User: The target is an invasion associated locus B family protein from Alphaproteobacteria.

Target sequence: MRMTAVRFRLACLALLTSTGLCLAATPAALAQDDPQFRGEYSDWRVFTRNTDAGMSCYALSRPTDSTPRAHEHGSVYFLVASWQSGAVEEQPSLLVGYDLRPTSPPQVRVGSDRFDMFADGQEGFLDDLDEEDDLIRAMRRGSVMRVTATTLDGVATAYEFSLSGVTAALERAETLCN

Starting minibinder: MMSKEEFRKFIDKLLENFAKENNVSDPENQRIALLFLVMDMSPEEKEKYKEAIKEKLKKLLEEEKKQ

Modelled complex:
């Protein structure tokens, strides 16, 4: 099982600079790594982030359709992350604008291929690196990706993502982080 | 830990700097930049600032829909 440790490690410690003055307005309470926009490839965008642990590269896209239409979905993205260190290589994830229900975890579908995720707050991940590789391959071959999820309150949600441009975005991210 | 109002000003300044650095004012790119910041926040920070984060993300999303 892969852990996404970068989210919790550095923000709290690296920005604490002095004992008294920094505690009231502590920069360490918030990680501040300015992301950079690297391009748009049809329906996919590429961003990079420069962190203390090195550069991280992301290909991401928003849904072309979100249901229920009346539901407040917030910001919804599907992301594929790679770290220059090599510790994370093309890791897919779901981000939604609400807390996910862990007992009704998200599922990804590309054509006839299905991939189960687990929920961690507002994010979904796959447990198995081989399934991650299979999903990425399916995304490169497919045209549309469908994702289902469930809110903590039990509302079933669904998203449609265009895969137009995903291969170009993944190639761009690979070039930037290699 | 920043007050909620200080956090709102911090977010506005961060997004202003992002727009200048990348020569982009596209609301979707700004919303994505803010989402990356939120991904790095601790659960405690997310809970304290959740209303400010929600307000800013919603405003940016509404700006995107006008385009």
């Amino acid at each position: 099982m892969r852990m996404t440790a970068v989210r919790f490690r550095l923000a709290c410690l690296a920005l604490l600079t002095s004992t008294g003055l920094c505690l009231a307005a502590t920069p360490a309470a918030l990680a501040q790594d300015d992301p950079q926009f690297r391009g748009e490839y049809s329906d996919w965008r590429v961003f990079t982030r420069n962190t203390d642990a090195g550069m991280s590269c992301y290909a991401l896209s928003r849904p072309t359709d979100s249901t229920p239409r009346a539901h407040e979905h917030g910001s919804v993205y599907f992301l594929v992350a790679s770290w220059q260190s090599g510790a994370v290589e093309e890791q897919p994830s779901l981000l939604v604008g609400y807390d996910l229900r862990p007992t009704s975890p998200p599922q990804v579908r590309v054509g006839s291929d299905r991939f189960d995720m687990f929920a961690d707050g507002q994010e979904g991940f796959l447990d198995d690196l081989d399934e991650e590789d299979d999903l990425i391959r399916a995304m490169r071959r497919g045209s549309v990706m469908r994702v289902t999820a469930t809110t903590l309150d039990g509302v079933a949600t669904a998203y449609e993502f265009s895969l137009s441009g995903v291969t170009a975005a993944l190639e761009r991210a690979e070039t930037l982080c290699n | 830990m920043m007050s909620k109002e200080e956090f709102r000003k911090f977010i506005d300044k961060l997004l202003e700097n992002f727009a200048k650095e990348n020569n982009v004012s596209d609301p979707e790119n700004q919303r994505i930049a803010l989402l990356f910041l939120v991904m790095d926040m601790s659960p405690e920070e997310k809970e304290k600032y959740k209303e400010a984060i929600k307000e800013k993300l919603k405003k940016l999303l509404e700006e995107e829909k006008k385009q």

Advisor: All structures and outcomes here are computed predictions, untested by experiment.

User: How is the favourability of binding affected by phenylalanine in place of the binder's Met2 and threonine in place of Ile32?

Advisor: It is predicted to fall sharply. Ile32 rests against target Phe47, Leu60 and Tyr77, while Met2 only grazes target Leu30. The variant has no reliable placement, perhaps because threonine is too polar for that hydrophobic patch.

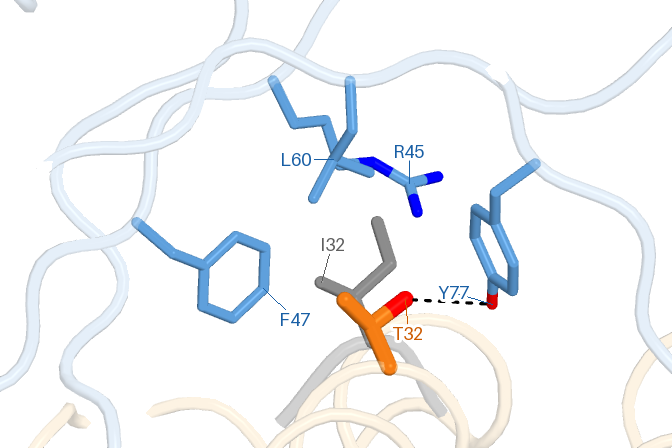
Threonine (orange) in place of Ile32 (gray), with target Phe47, Leu60 and Tyr77 in blue. Here and below, any dashes link polar atoms that lie close in one sampled model; the text counts only contacts that most of the models share.

User: Does aspartate in place of Phe7, with tyrosine in place of Ile32, sacrifice binding strength?

Advisor: Yes, much of the predicted strength is lost, and no dependable complex emerges. Phe7 only brushes target Leu30, so the likelier cause is tyrosine crowding the patch that isoleucine fits.

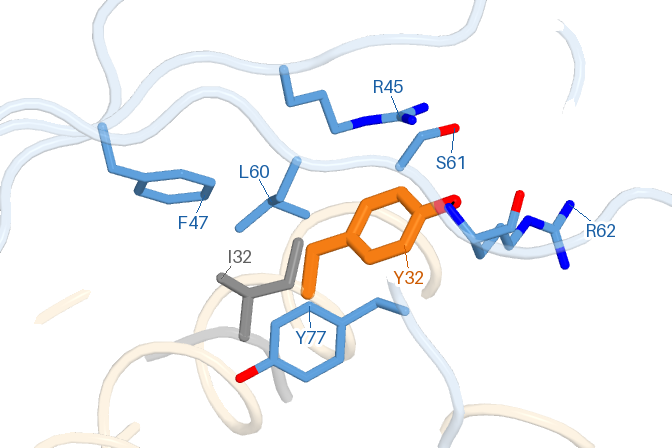
Tyrosine in place of Ile32, near target Phe47, Leu60 and Tyr77.

User: What is the net effect of lysines in place of Asn29 and Ile32, plus arginine in place of Glu45?

Advisor: A large loss in predicted binding, with the placement uncertain. Glu45 has no lasting contact, but Asn29 touches target Phe37 and Phe47 and hydrogen-bonds to target Arg45. The lysines would plausibly bury positive charge near that arginine.

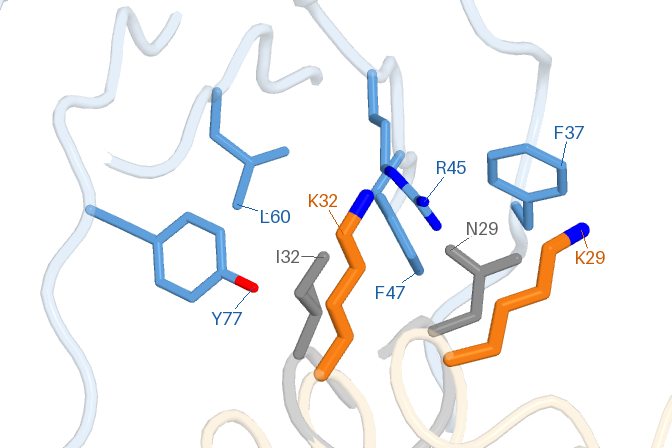
Lysines in place of Asn29 and Ile32, overlaid on the earlier pose beside target Phe37, Arg45 and Phe47.

User: How do lysine in place of Glu21, serine in place of Glu28 and tyrosine in place of Leu61 alter the interaction?

Advisor: The modelled interaction is greatly diminished. Lys21 removes a like-charge pairing with target Asp34. However, Glu28 forms salt bridges with target Arg45 and Arg62 and a hydrogen bond with target Tyr77, whereas serine only hydrogen-bonds to Arg45. Tyr61 loses leucine's contact with target Gly74, the binder shifts, and its Asp26 no longer pairs with Arg45. These losses probably add up.

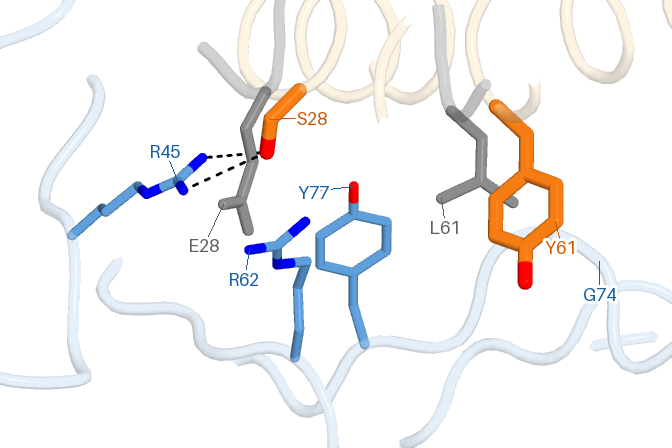
Serine in place of Glu28 and tyrosine in place of Leu61, with target Arg45, Arg62, Gly74 and Tyr77.

User: Should I avoid combining alanine in place of Phe18, aspartate in place of Asn29 and lysine in place of Ile32?

Advisor: Yes, predicted binding drops steeply, leaving no credible complex. Phe18 covers target Pro35 and Phe47, so this step probably strips hydrophobic cover while adding charges around Phe47. The starting design remains the parent.

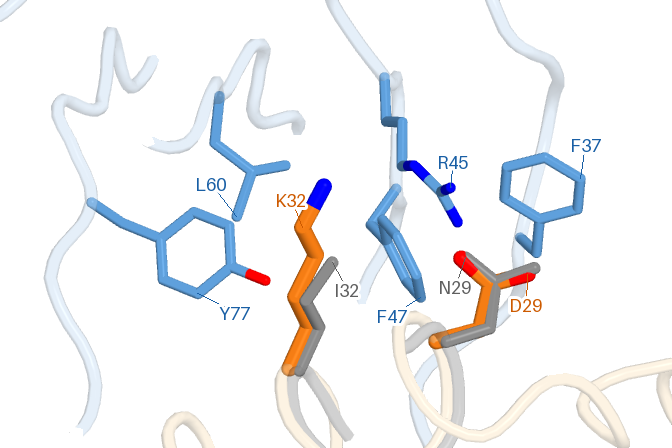
Aspartate in place of Asn29 and lysine in place of Ile32, overlaid on the parent's pose beside target Phe37, Arg45 and Phe47.

User: How does binding respond to leucine in place of Phe36 and isoleucine in place of Leu37?

Advisor: Its predicted favourability goes up, making this the new parent. Leu36 keeps phenylalanine's contacts with target Phe47 and Tyr58 but drops those with Pro35, Arg49 and Leu79. Ile37 reaches target Pro35, where Leu37 had no steady partner, and the shifted binder adds a contact between Phe18 and target Gln36. The helix may seat better, though neither replacement can be credited alone.

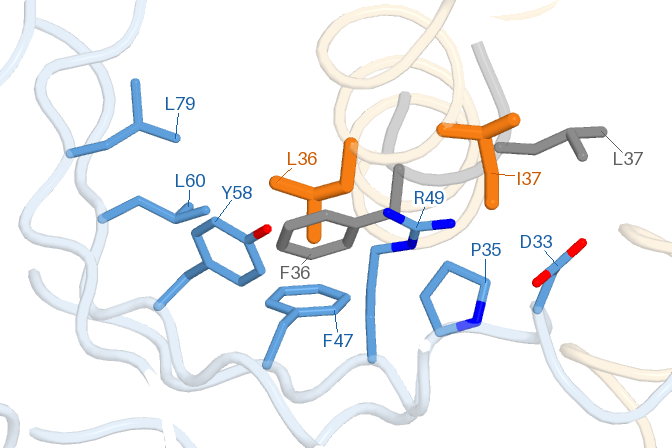
Leucine in place of Phe36 and isoleucine in place of Leu37, with target Pro35, Phe47 and Tyr58.

User: Does leucine in place of Phe18, with valine in place of Ile32, sacrifice strength?

Advisor: No, predicted strength is roughly preserved, and the parent stays. Valine keeps isoleucine's partners, suggesting that nonpolar character matters here, since similarly sized threonine fares badly. Leu18 touches target Asp34 instead of Pro35, Gln36, Phe37 and Phe47. Binder Glu21 no longer sits near Asp34's like charge, which may compensate.

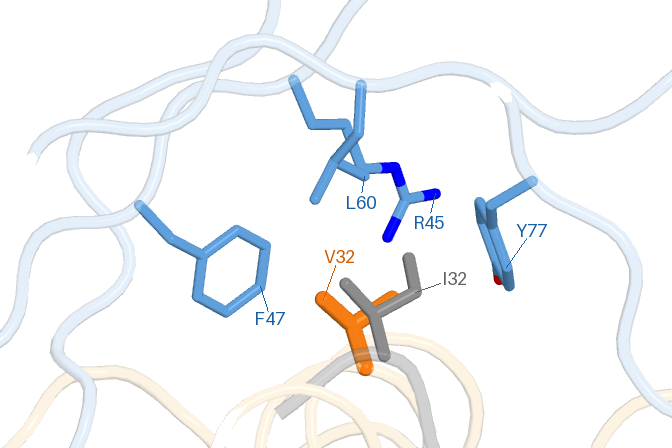
Valine in place of Ile32, with target Phe47, Leu60 and Tyr77.

User: What is the net effect of proline in place of Ala33 and valine in place of Met39?

Advisor: A heavy loss in computed binding, with no trustworthy placement. In the parent, Ala33 meets target Pro35 and Met39 meets target Leu79. Proline may distort the helix, and valine may lack methionine's reach.

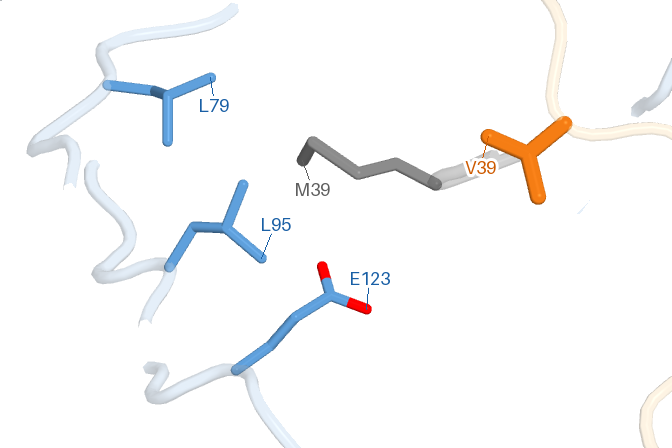
Valine in place of Met39, overlaid on the parent's pose beside target Leu79 and Leu95.

User: How do glutamate in place of Asp26, glutamine in place of Glu28 and glycine in place of Ile37 alter the interaction?

Advisor: It is predicted to weaken severely, and the pose becomes uncertain. Both original acids pair with target Arg45, and Ile37 lies against target Pro35. Disturbing those pairs while loosening the helix with glycine could explain the loss.

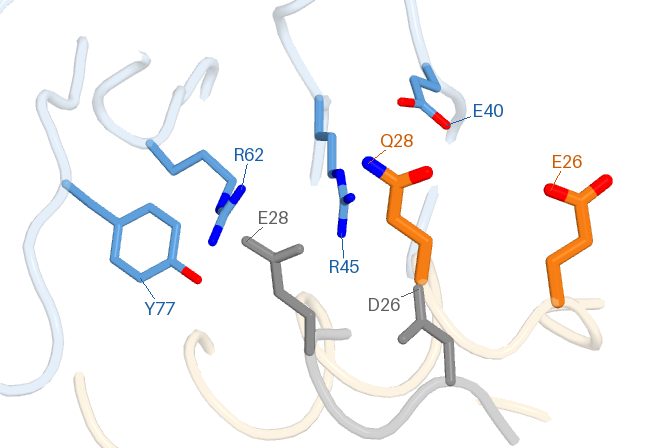
Glutamate in place of Asp26 and glutamine in place of Glu28, overlaid on the parent's pose beside target Arg45 and Arg62.

User: Should I avoid asparagine in place of Phe18, phenylalanine in place of Leu36 and tyrosine in place of Met41?

Advisor: Yes, expected binding plunges, and no convincing complex forms. Phe36 is accommodated in the starting design and Met41 has no regular partner, so suspicion falls on polar asparagine facing target Pro35, Phe37 and Phe47.

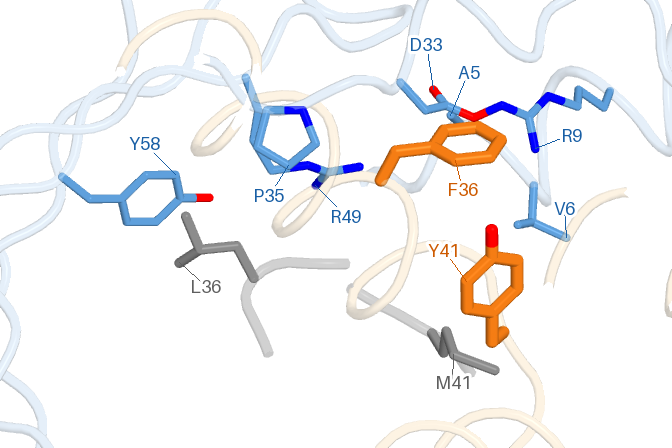
Phenylalanine in place of Leu36 and tyrosine in place of Met41, overlaid on the parent's pose with target Pro35, Arg49 and Tyr58.

User: How is favourability affected by leucine in place of Phe18 and serine in place of Asp40?

Advisor: It goes far down in the prediction, with no reliable pose. Leu18 is tolerated alongside Val32, which points to the loss of Asp40's salt bridge with target Arg49, although this step does not isolate it.

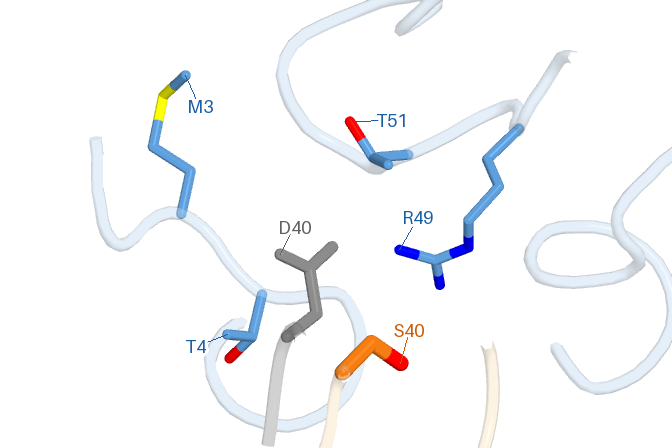
Serine in place of Asp40, overlaid on the parent's pose near target Arg49.

User: Does arginine in place of Glu28, with alanines in place of Ser42 and Pro43, sacrifice strength?

Advisor: Yes, predicted strength falls a long way. Arg28 lies against target Arg45 and Arg62, probably turning attraction into repulsion, and the binder shifts. Positions 42 and 43 make no lasting contact before or after.

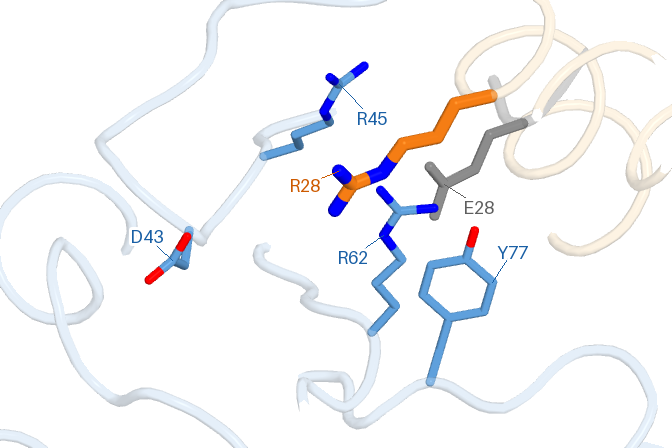
Arginine in place of Glu28, with target Arg45 and Arg62.

User: What is the net effect of asparagine in place of Ala33 and alanine in place of Met41?

Advisor: A large predicted loss, with the placement unresolved. Met41 has no steady contact, whereas Ala33 sits against target Pro35, where a larger, polar side chain may not fit.

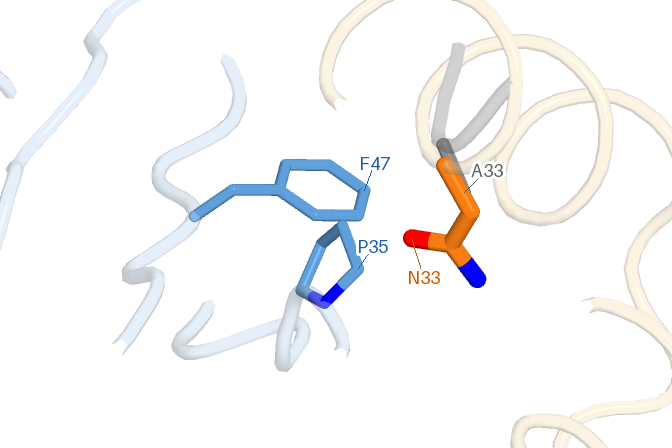
Asparagine in place of Ala33, with target Pro35 and Phe47.

User: How do lysine in place of Leu14, isoleucine in place of Glu28 and glutamate in place of Arg31 alter the interaction?

Advisor: The modelled interaction is enhanced, and this becomes the parent. Leu14 only skims target Asp34, while lysine forms a salt bridge with it. Ile28 lies against target Arg45 and Arg62, and Glu31 hydrogen-bonds to target Ser75 and Tyr77 as arginine did, adding close packing. Binder Val24 and Leu61 gain contacts with target Phe37 and Gly74, respectively. The salt bridges from positions 26 and 28 disappear, so they seem dispensable in this combination.

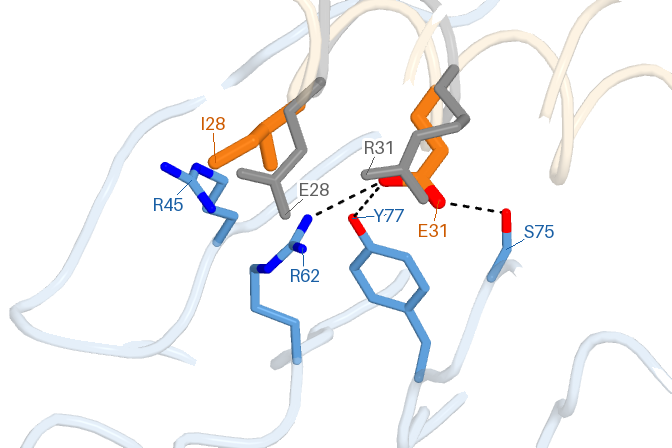
Isoleucine in place of Glu28 and glutamate in place of Arg31, with target Arg45, Arg62, Ser75 and Tyr77.

User: Should I avoid methionine in place of Glu31, asparagine in place of Asp40 and arginine in place of Leu57?

Advisor: Yes, computed binding drops drastically, with no dependable pose. Methionine cannot reproduce Glu31's hydrogen bonds, and asparagine cannot form Asp40's salt bridge with target Arg49. Either could matter, as could adding arginine where Leu57 lightly meets target Ser75.

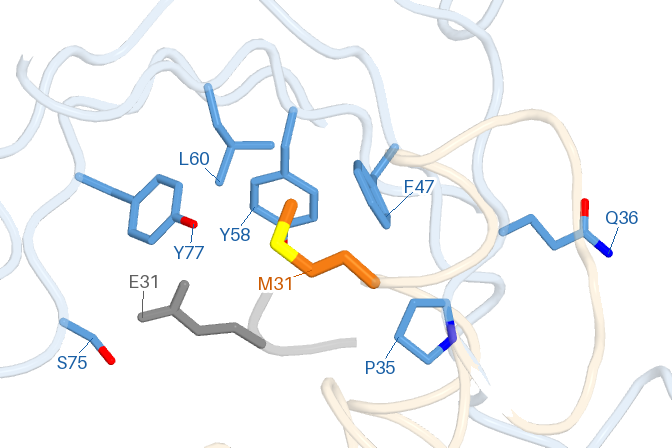
Methionine in place of Glu31, overlaid on the parent's pose with target Ser75 and Tyr77.

User: Which design comes out best, and what does this target want?

Advisor: The best predicted binder carries Lys14, Ile28, Glu31, Leu36 and Ile37: MMSKEEFRKFIDKKLENFAKENNVSDPINQEIALLLIVMDMSPEEKEKYKEAIKEKLKKLLEEEKKQ

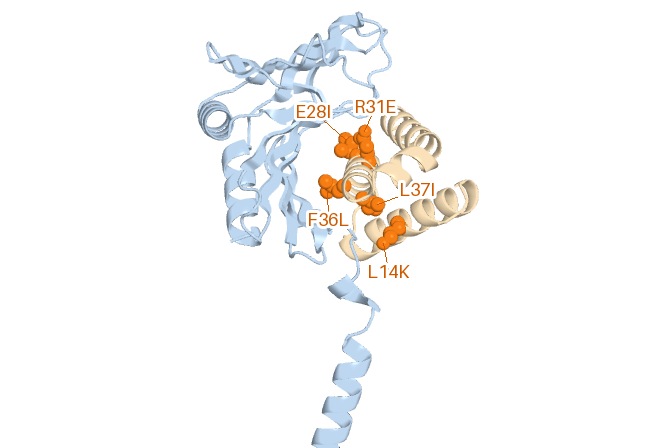
The final complex, with the target pale blue, the binder pale orange and side chains that differ from the start as orange spheres.

The predictions favor a hydrophobic face on the binder's second helix, laid across the target's strands. That means isoleucine or valine at 32 against target Phe47, Leu60 and Tyr77, a small alanine at 33, and the Leu36 and Ile37 pair, with Phe18 and Asn29 also covering target Phe47.

Around this core, they favor Lys14 opposite target Asp34, Asp40 opposite target Arg49, and a hydrogen-bonding residue at 31 for target Ser75 and Tyr77. Position 28 can meet the target's arginines with either glutamate or isoleucine.

They disfavor polar or bulky residues at 32, charge at 29, arginine at 28, proline or asparagine at 33, alanine or asparagine at 18, and a neutral residue at 40. Each preference is inferred from replacements made in combination.